# Substitution by substitution: a minibinder for a Roadblock/LC7 protein

The target, a Roadblock/LC7 family protein from Nitrosopumilus: MQNLCDKILDLQHVRFAGLISDNGNLYAGGFKKNTAPMVSEKNRQMMYMRFALESSFRKDFDDSFGAFRCSTIQREKISIITINICNYILLVFTEPRIDLQTKVKEIQNIIDDDKRNFLNNLFEKNDM

The starting 64-residue minibinder: MESVDEILRMIKNPSSPDYLLSILQFVFFRLENSGGDEEAREYYEELLFELFKKWVKVRERARR

Predicted complex (target, then binder):
């Protein structure tokens, strides 16, 4: 969980990468080191809650539209990517005006590689 | 405006996760449409936060 966020924070133009529970808690990650937070600590807690709540609102349409996968939001000062991972929301802030489709693919590849590495380690141990 | 605690006591179905979520949706809408009224924004933010905590507790009990 924390290792995943660290890998995403190493990508270009990423300011924040965190895993938000459906209880609105930041379980892992945060702002990249030496990056000034754009939002106060009080307002960050409100922000996490609002993203978790929005995710819950979207589940109302799962029967009609299928499961929610990801979203991108373009704002003047940042861009925001959300990706559902199990019971967590991966929340990523990037520099504004970047190619968000490519960035989402980069992030998804990191997620998929993490899953494969875990499975490969299990099978290698069992071969002994 | 009624205090957050007064609003919480007025909730008709306080053990229903779905009912609480519908109230959260209404409060979320009011917060987004508060405009530049800082007092209203602070009120709805507090209300939303307290309702969210309650909803999480009720939701988790229902999941068990």

The site is a helical stretch of the target, where M46, M49, L53 and F57 offer hydrophobic surface among charged residues such as K42, R50 and D60, together with a loop carrying D22, N23 and G24. The binder faces it with its second and third helices.

All structures and binding effects here, however plausible, are computed rather than measured. Each variant is compared with the reference, the best design up to that point.

## Q25H

Binder Q25, in helix 2, rests against target F57. True or false: Q25H would boost affinity.

Prediction: False; affinity stays about level. Histidine touches F57 too, so either side chain seems adequate for this contact. The starting design remains the reference.

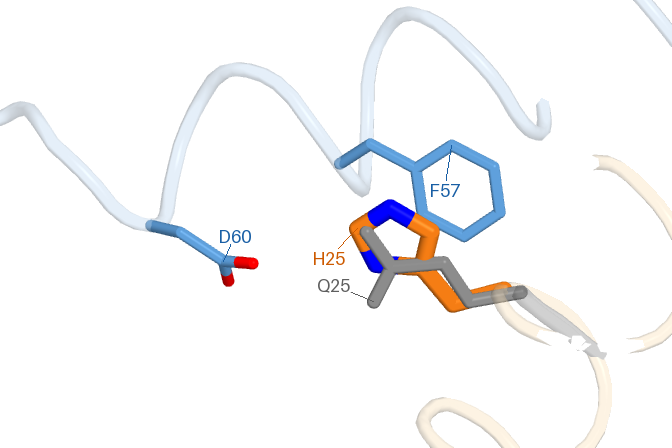
Q25H beside target F57 and D60, with the old side chain in gray, the new one in orange and target residues in blue. Throughout, dashed lines are the polar contacts of just the one model drawn; the description keeps to bonds found in a majority of the models.

## L48H

Binder L48, in helix 3, lies against target M49 and L53. Which direction does affinity move with L48H?

Prediction: Downward. The variant cannot be placed on the target with confidence. A polar ring is probably a poor match for these greasy neighbors, and leucine stays.

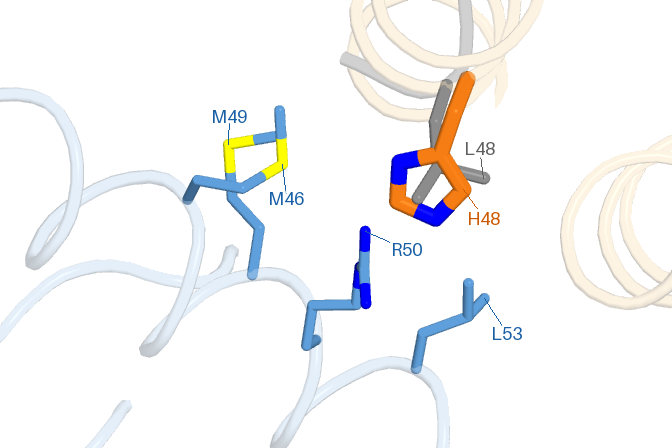
L48H with target M46, M49, R50 and L53.

## F52Y

Binder F52, in helix 3, spans target N23 and G24 in the loop and M49 and L53 on the helix. What happens to binding in the F52Y variant?

Prediction: It likely goes down. No reliable binding arrangement emerges. Tyrosine adds only a hydroxyl, which may lack room or a hydrogen-bond partner between loop and helix. Phenylalanine is kept.

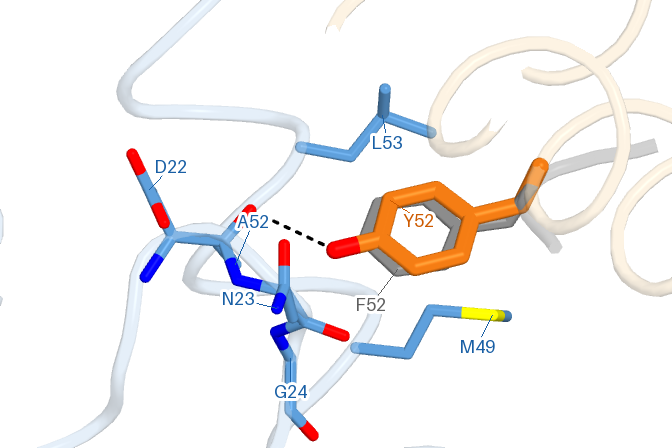
F52Y with target D22, N23, G24, M49, A52 and L53.

## R41Q

Binder R41, in helix 3, sits near another positive charge, target R50. Were the binder to carry R41Q, how would it fare?

Prediction: Likely on par with the reference, which stands. Glutamine makes no lasting contact with the target, while binder F52 picks up target A52. Any repulsion between the arginines was presumably weak.

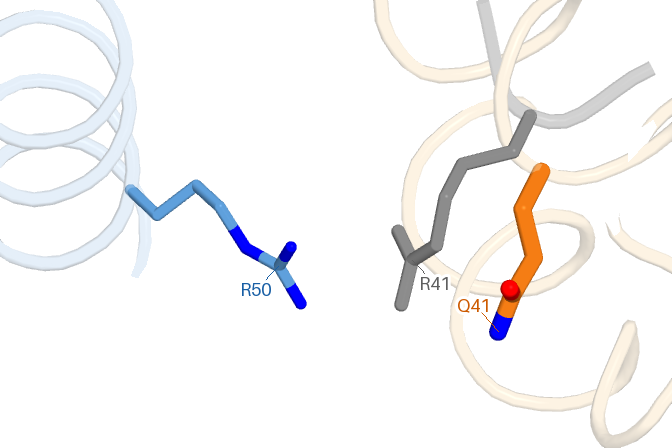
R41Q and target R50.

## K53P

Binder K53, in helix 3, has no consistent contact with the target. Does K53P affect binding?

Prediction: It seems to: binding improves, and this variant becomes the reference. Proline does not engage the target either, but other contacts shift. Binder F28 trades target E54 and F57 for M49 and L53, binder L21 gains target L53, and binder L48 loses it.

Proline tends to bend or disrupt a helix, so it may change how the binder seats itself. The contacts alone do not establish the cause.

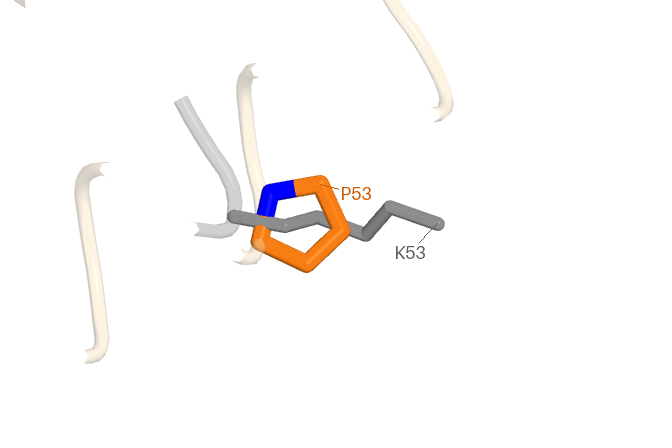
K53P, with no target residue close enough to draw.

## V56T

Binder V56, in helix 3, touches target N23. True or false: V56T would raise affinity.

Prediction: False; affinity drops, and the modelled placement becomes uncertain. Threonine has nearly valine's shape but swaps a methyl for a hydroxyl. The contact may need a nonpolar surface even though the target residue is polar. Valine stays.

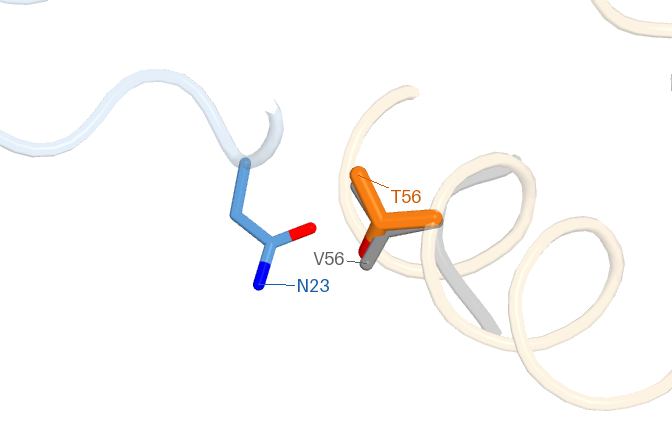
V56T next to target N23.

## L21R

In the current reference, binder L21 in helix 2 lies against target L53, S56 and F57. Which way does L21R move affinity?

Prediction: Upward, giving a new reference. Arginine keeps contact with target S56 and F57, hydrogen-bonds to the side chain and backbone of S56, and forms a salt bridge with target D60. Its long stem plausibly stands in for leucine while the charged tip reaches polar partners.

Elsewhere, binder F28 shifts from target M49 back toward E54 and F57, and binder L31 meets target R50. Binder R41 loses a hydrogen bond to target N43, and binder E45 a salt bridge to target K42.

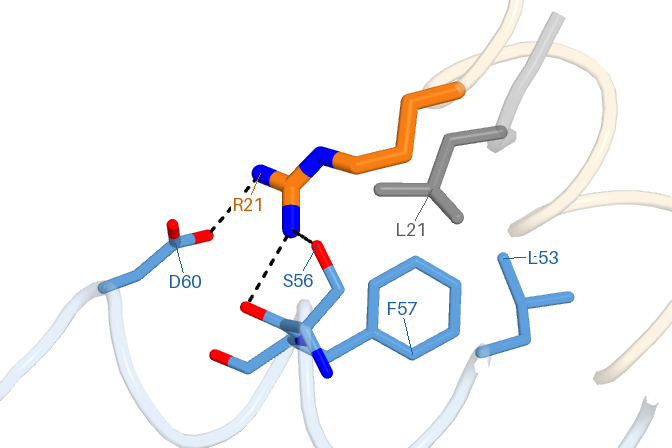
L21R with target L53, S56, F57 and D60.

## R63Y

Binder R63, late in helix 3, forms a salt bridge with target D22. What happens to binding with R63Y?

Prediction: It likely weakens. Tyrosine finds no stable partner on the target. Binder E60 no longer sits near the like-charged D22, but that apparently cannot make up for the lost salt bridge. Arginine is retained.

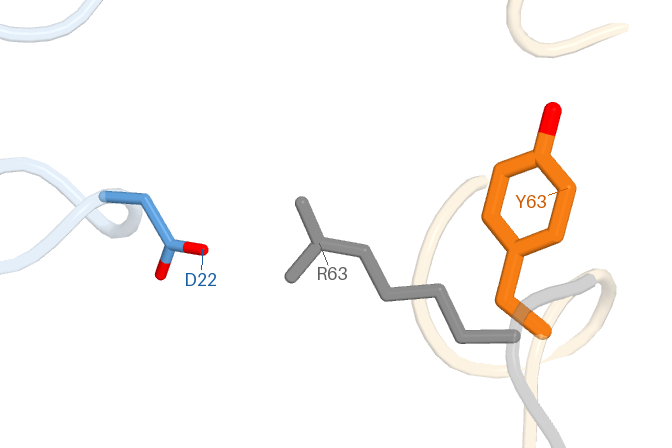
R63Y and target D22.

## E32D

Binder E32, in helix 2, now forms a salt bridge with target R50. How would a binder carrying E32D fare?

Prediction: Likely better than the reference, which it replaces. Aspartate holds the same salt bridge with a shorter side chain. Binder R21 gains target L53, binder F28 moves from target E54 and F57 to M49, and binder L31 leaves target R50. Binder R41 also comes near the like-charged target K42.

The shorter, less flexible link may favor a snugger fit over the hydrophobic patch.

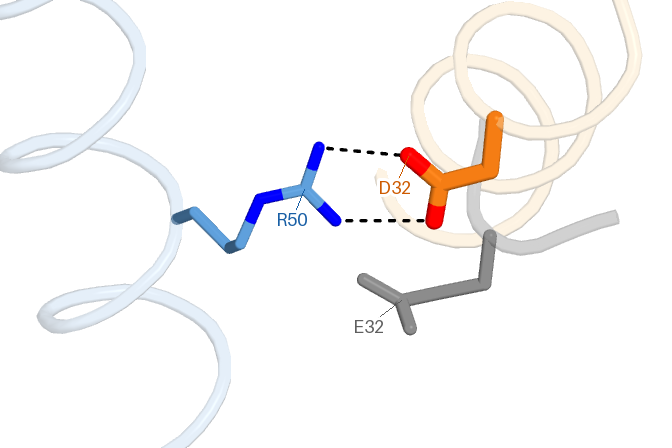
E32D and target R50.

## S22N

Binder S22, in helix 2, only grazes target F57. Does S22N make a difference to binding?

Prediction: It doesn't appear to. Asparagine is just as marginal a neighbor of F57, suggesting that this position lies at the rim. Binder R41 drifts from target K42, with no evident benefit. Serine stays.

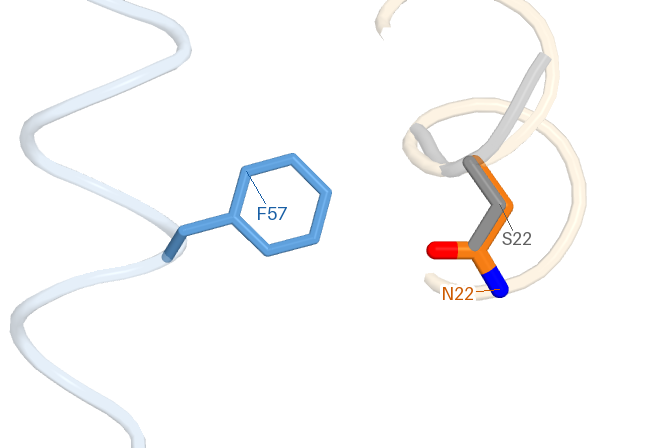
S22N near target F57.

## F28Y

Binder F28, in helix 2, sits against target M49, R50 and L53. True or false: F28Y would strengthen binding.

Prediction: False; affinity falls sharply. Tyrosine keeps target R50 but leaves M49 and L53 for E54 and F57, hydrogen-bonding to E54. Binder L31 and L48 gain target R50, while binder R21 loses target L53 and binder E45 its salt bridge to target K42.

The hydroxyl seems to draw the ring off the hydrophobic patch, at a cost the new hydrogen bond does not repay. The reference keeps phenylalanine.

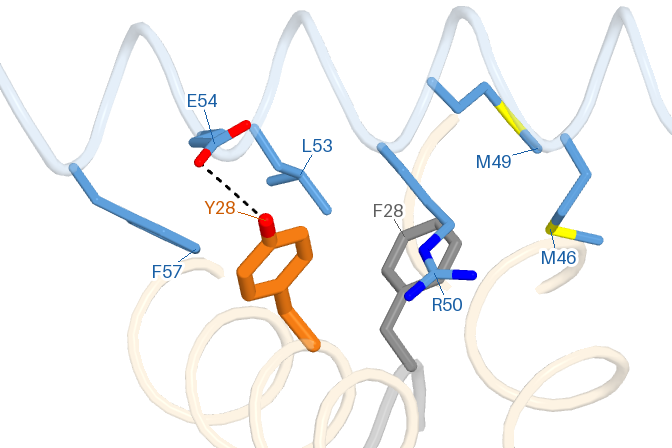
F28Y with target M46, M49, R50, L53, E54 and F57.

## D18R

Binder D18, in helix 2, makes no regular contact with the target. Where does affinity go with D18R?

Prediction: Nowhere much; the reference holds. Arginine does form a salt bridge with target D60. However, binder R21 already pairs with that carboxylate, so another partner may add little.

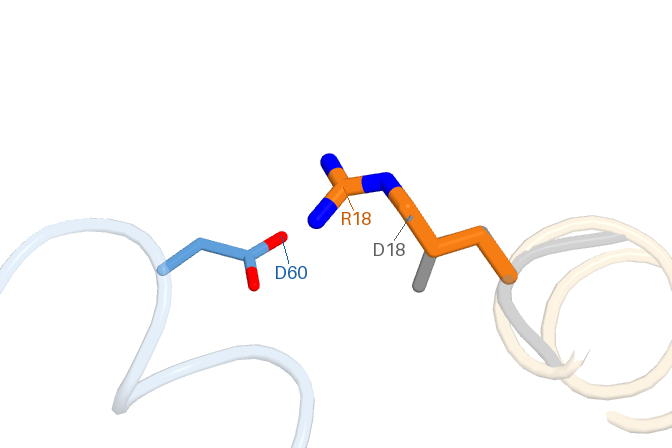
D18R and target D60.

## E2I

Binder E2 lies in a loop at the start of the chain and does not engage the target. What happens to binding in the E2I variant?

Prediction: It likely stays put. Isoleucine finds no partner either, which probably explains why trading a charge for a hydrophobic group matters so little. The substitution is not carried forward.

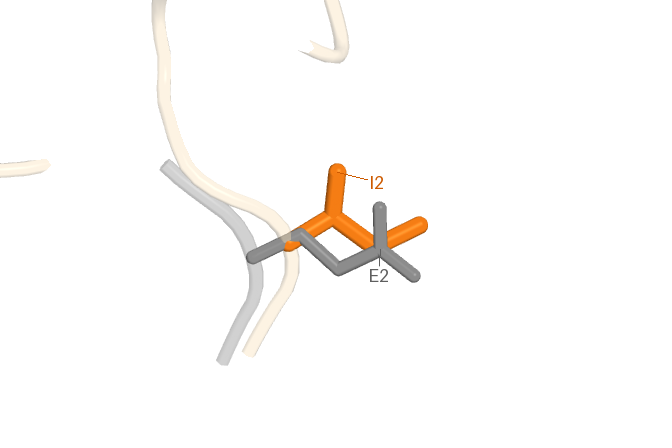
E2I, with no target residue within drawing range.

## L31G

Binder L31, in helix 2, brushes lightly against target M46. Were it changed by L31G, how would the binder fare?

Prediction: Likely far worse than the reference, with no dependable placement on the target. So slight a contact hardly explains the loss. Glycine favors helices poorly and removes the whole side chain, so it may undermine the helix that presents binder F28 and D32. Leucine stays.

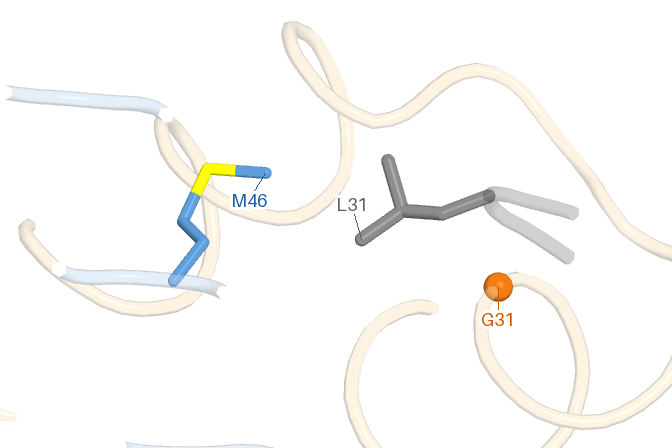
L31G near target M46, with the variant overlaid on the earlier design's pose.

## E45Q

Binder E45, in helix 3, forms a salt bridge with target K42 and leans on target M46. Does E45Q affect binding?

Prediction: Apparently not, and the reference is unchanged. Glutamine keeps the M46 contact but gives up the salt bridge, and binder R41 moves away from target K42. Either the bridge is worth little, or relief from that like-charge pairing offsets its loss.

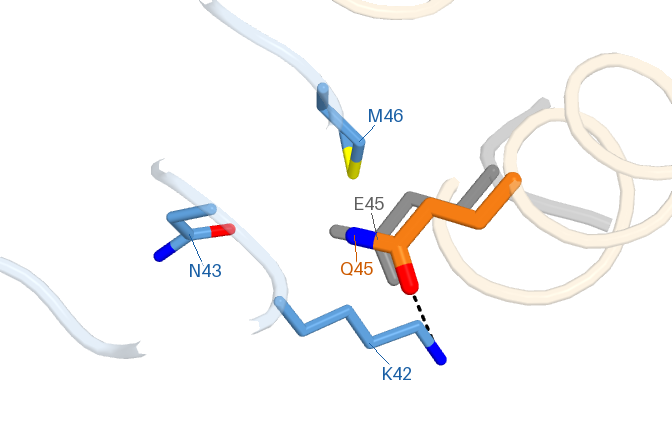
E45Q with target K42, N43 and M46.

## R21N

Binder R21, in helix 2, contacts target L53, S56 and F57, hydrogen-bonds to S56 and pairs with target D60. True or false: R21N would increase affinity.

Prediction: False; affinity drops steeply. Asparagine retains only target L53, and binder Q25 loses target F57. Though able to hydrogen-bond, asparagine seems too short to reach S56 and has no charge to offer D60. Arginine stays.

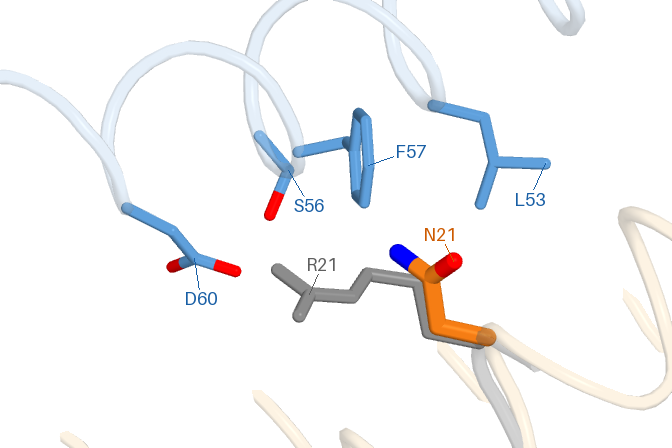
R21N with target L53, S56, F57 and D60.

## R59H

Binder R59, in helix 3, lies against target D22, forms a salt bridge with it, and hydrogen-bonds to its backbone and to target N23. In which direction does R59H move affinity?

Prediction: Downward. Histidine sustains none of these contacts. Shorter and mostly uncharged at neutral pH, it probably cannot reproduce arginine's hold on the loop. The substitution is dropped.

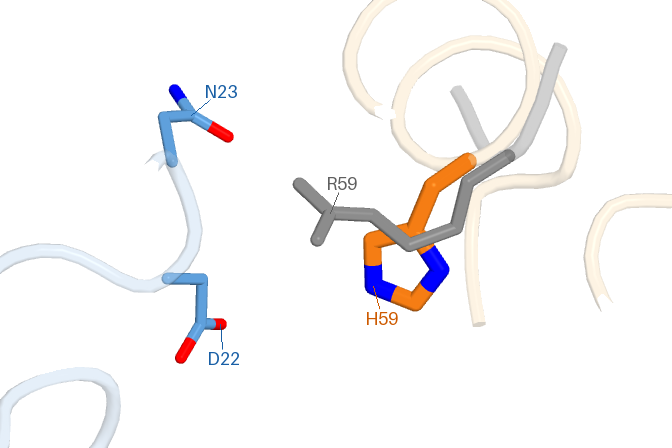
R59H with target D22 and N23.

## R21V

Binder R21 reaches across target L53, S56 and F57 to D60, combining nonpolar contact with hydrogen bonds and a salt bridge. What happens to binding in the R21V variant?

Prediction: It likely falls a long way, so arginine remains. Valine, like asparagine, touches only target L53. Length appears to matter alongside charge: the short side chains miss S56 and F57, leucine reaches them, and only arginine adds the polar bonds.

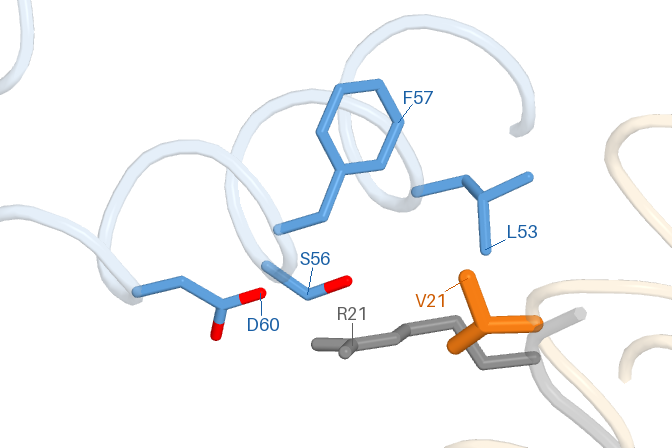
R21V with target L53, S56, F57 and D60.

## The final design

The best design overall carries K53P, L21R and E32D: MESVDEILRMIKNPSSPDYLRSILQFVFFRLDNSGGDEEAREYYEELLFELFPKWVKVRERARR

It is predicted to bind far better than the starting design, and its interface is modelled with confidence.

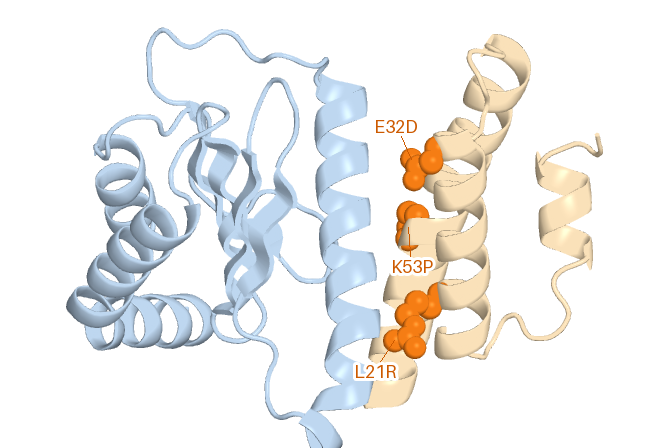
The final complex, with the target in pale blue, the binder in pale orange and the side chains that differ from the start as orange spheres.

## What this target wants

The predictions favor a nonpolar center over target M46, M49 and L53, with phenylalanine at binder positions 28 and 52 and leucine at 48. Valine suits binder position 56, against target N23. Binder L24, F49 and W55 also contact the target's helical face, though no variant tests them.

Around that center, they favor well-placed charges. Arginine at binder position 21 serves target S56 and D60, and arginines at 59 and 63 hold target D22. Aspartate at binder position 32 does better than glutamate opposite target R50. Away from direct contact, proline at binder position 53 is favored for reasons that remain uncertain.

The changes to avoid, by these predictions, are added hydroxyls at binder positions 28, 52 and 56, histidine at 48, short side chains at 21, glycine at 31, and loss of either arginine facing target D22. Binder positions 2, 18, 22, 25, 41 and 45 tolerate the substitutions tried. A new hydrogen bond or salt bridge does not by itself improve predicted binding, so check what it displaces and whether its partner is already engaged.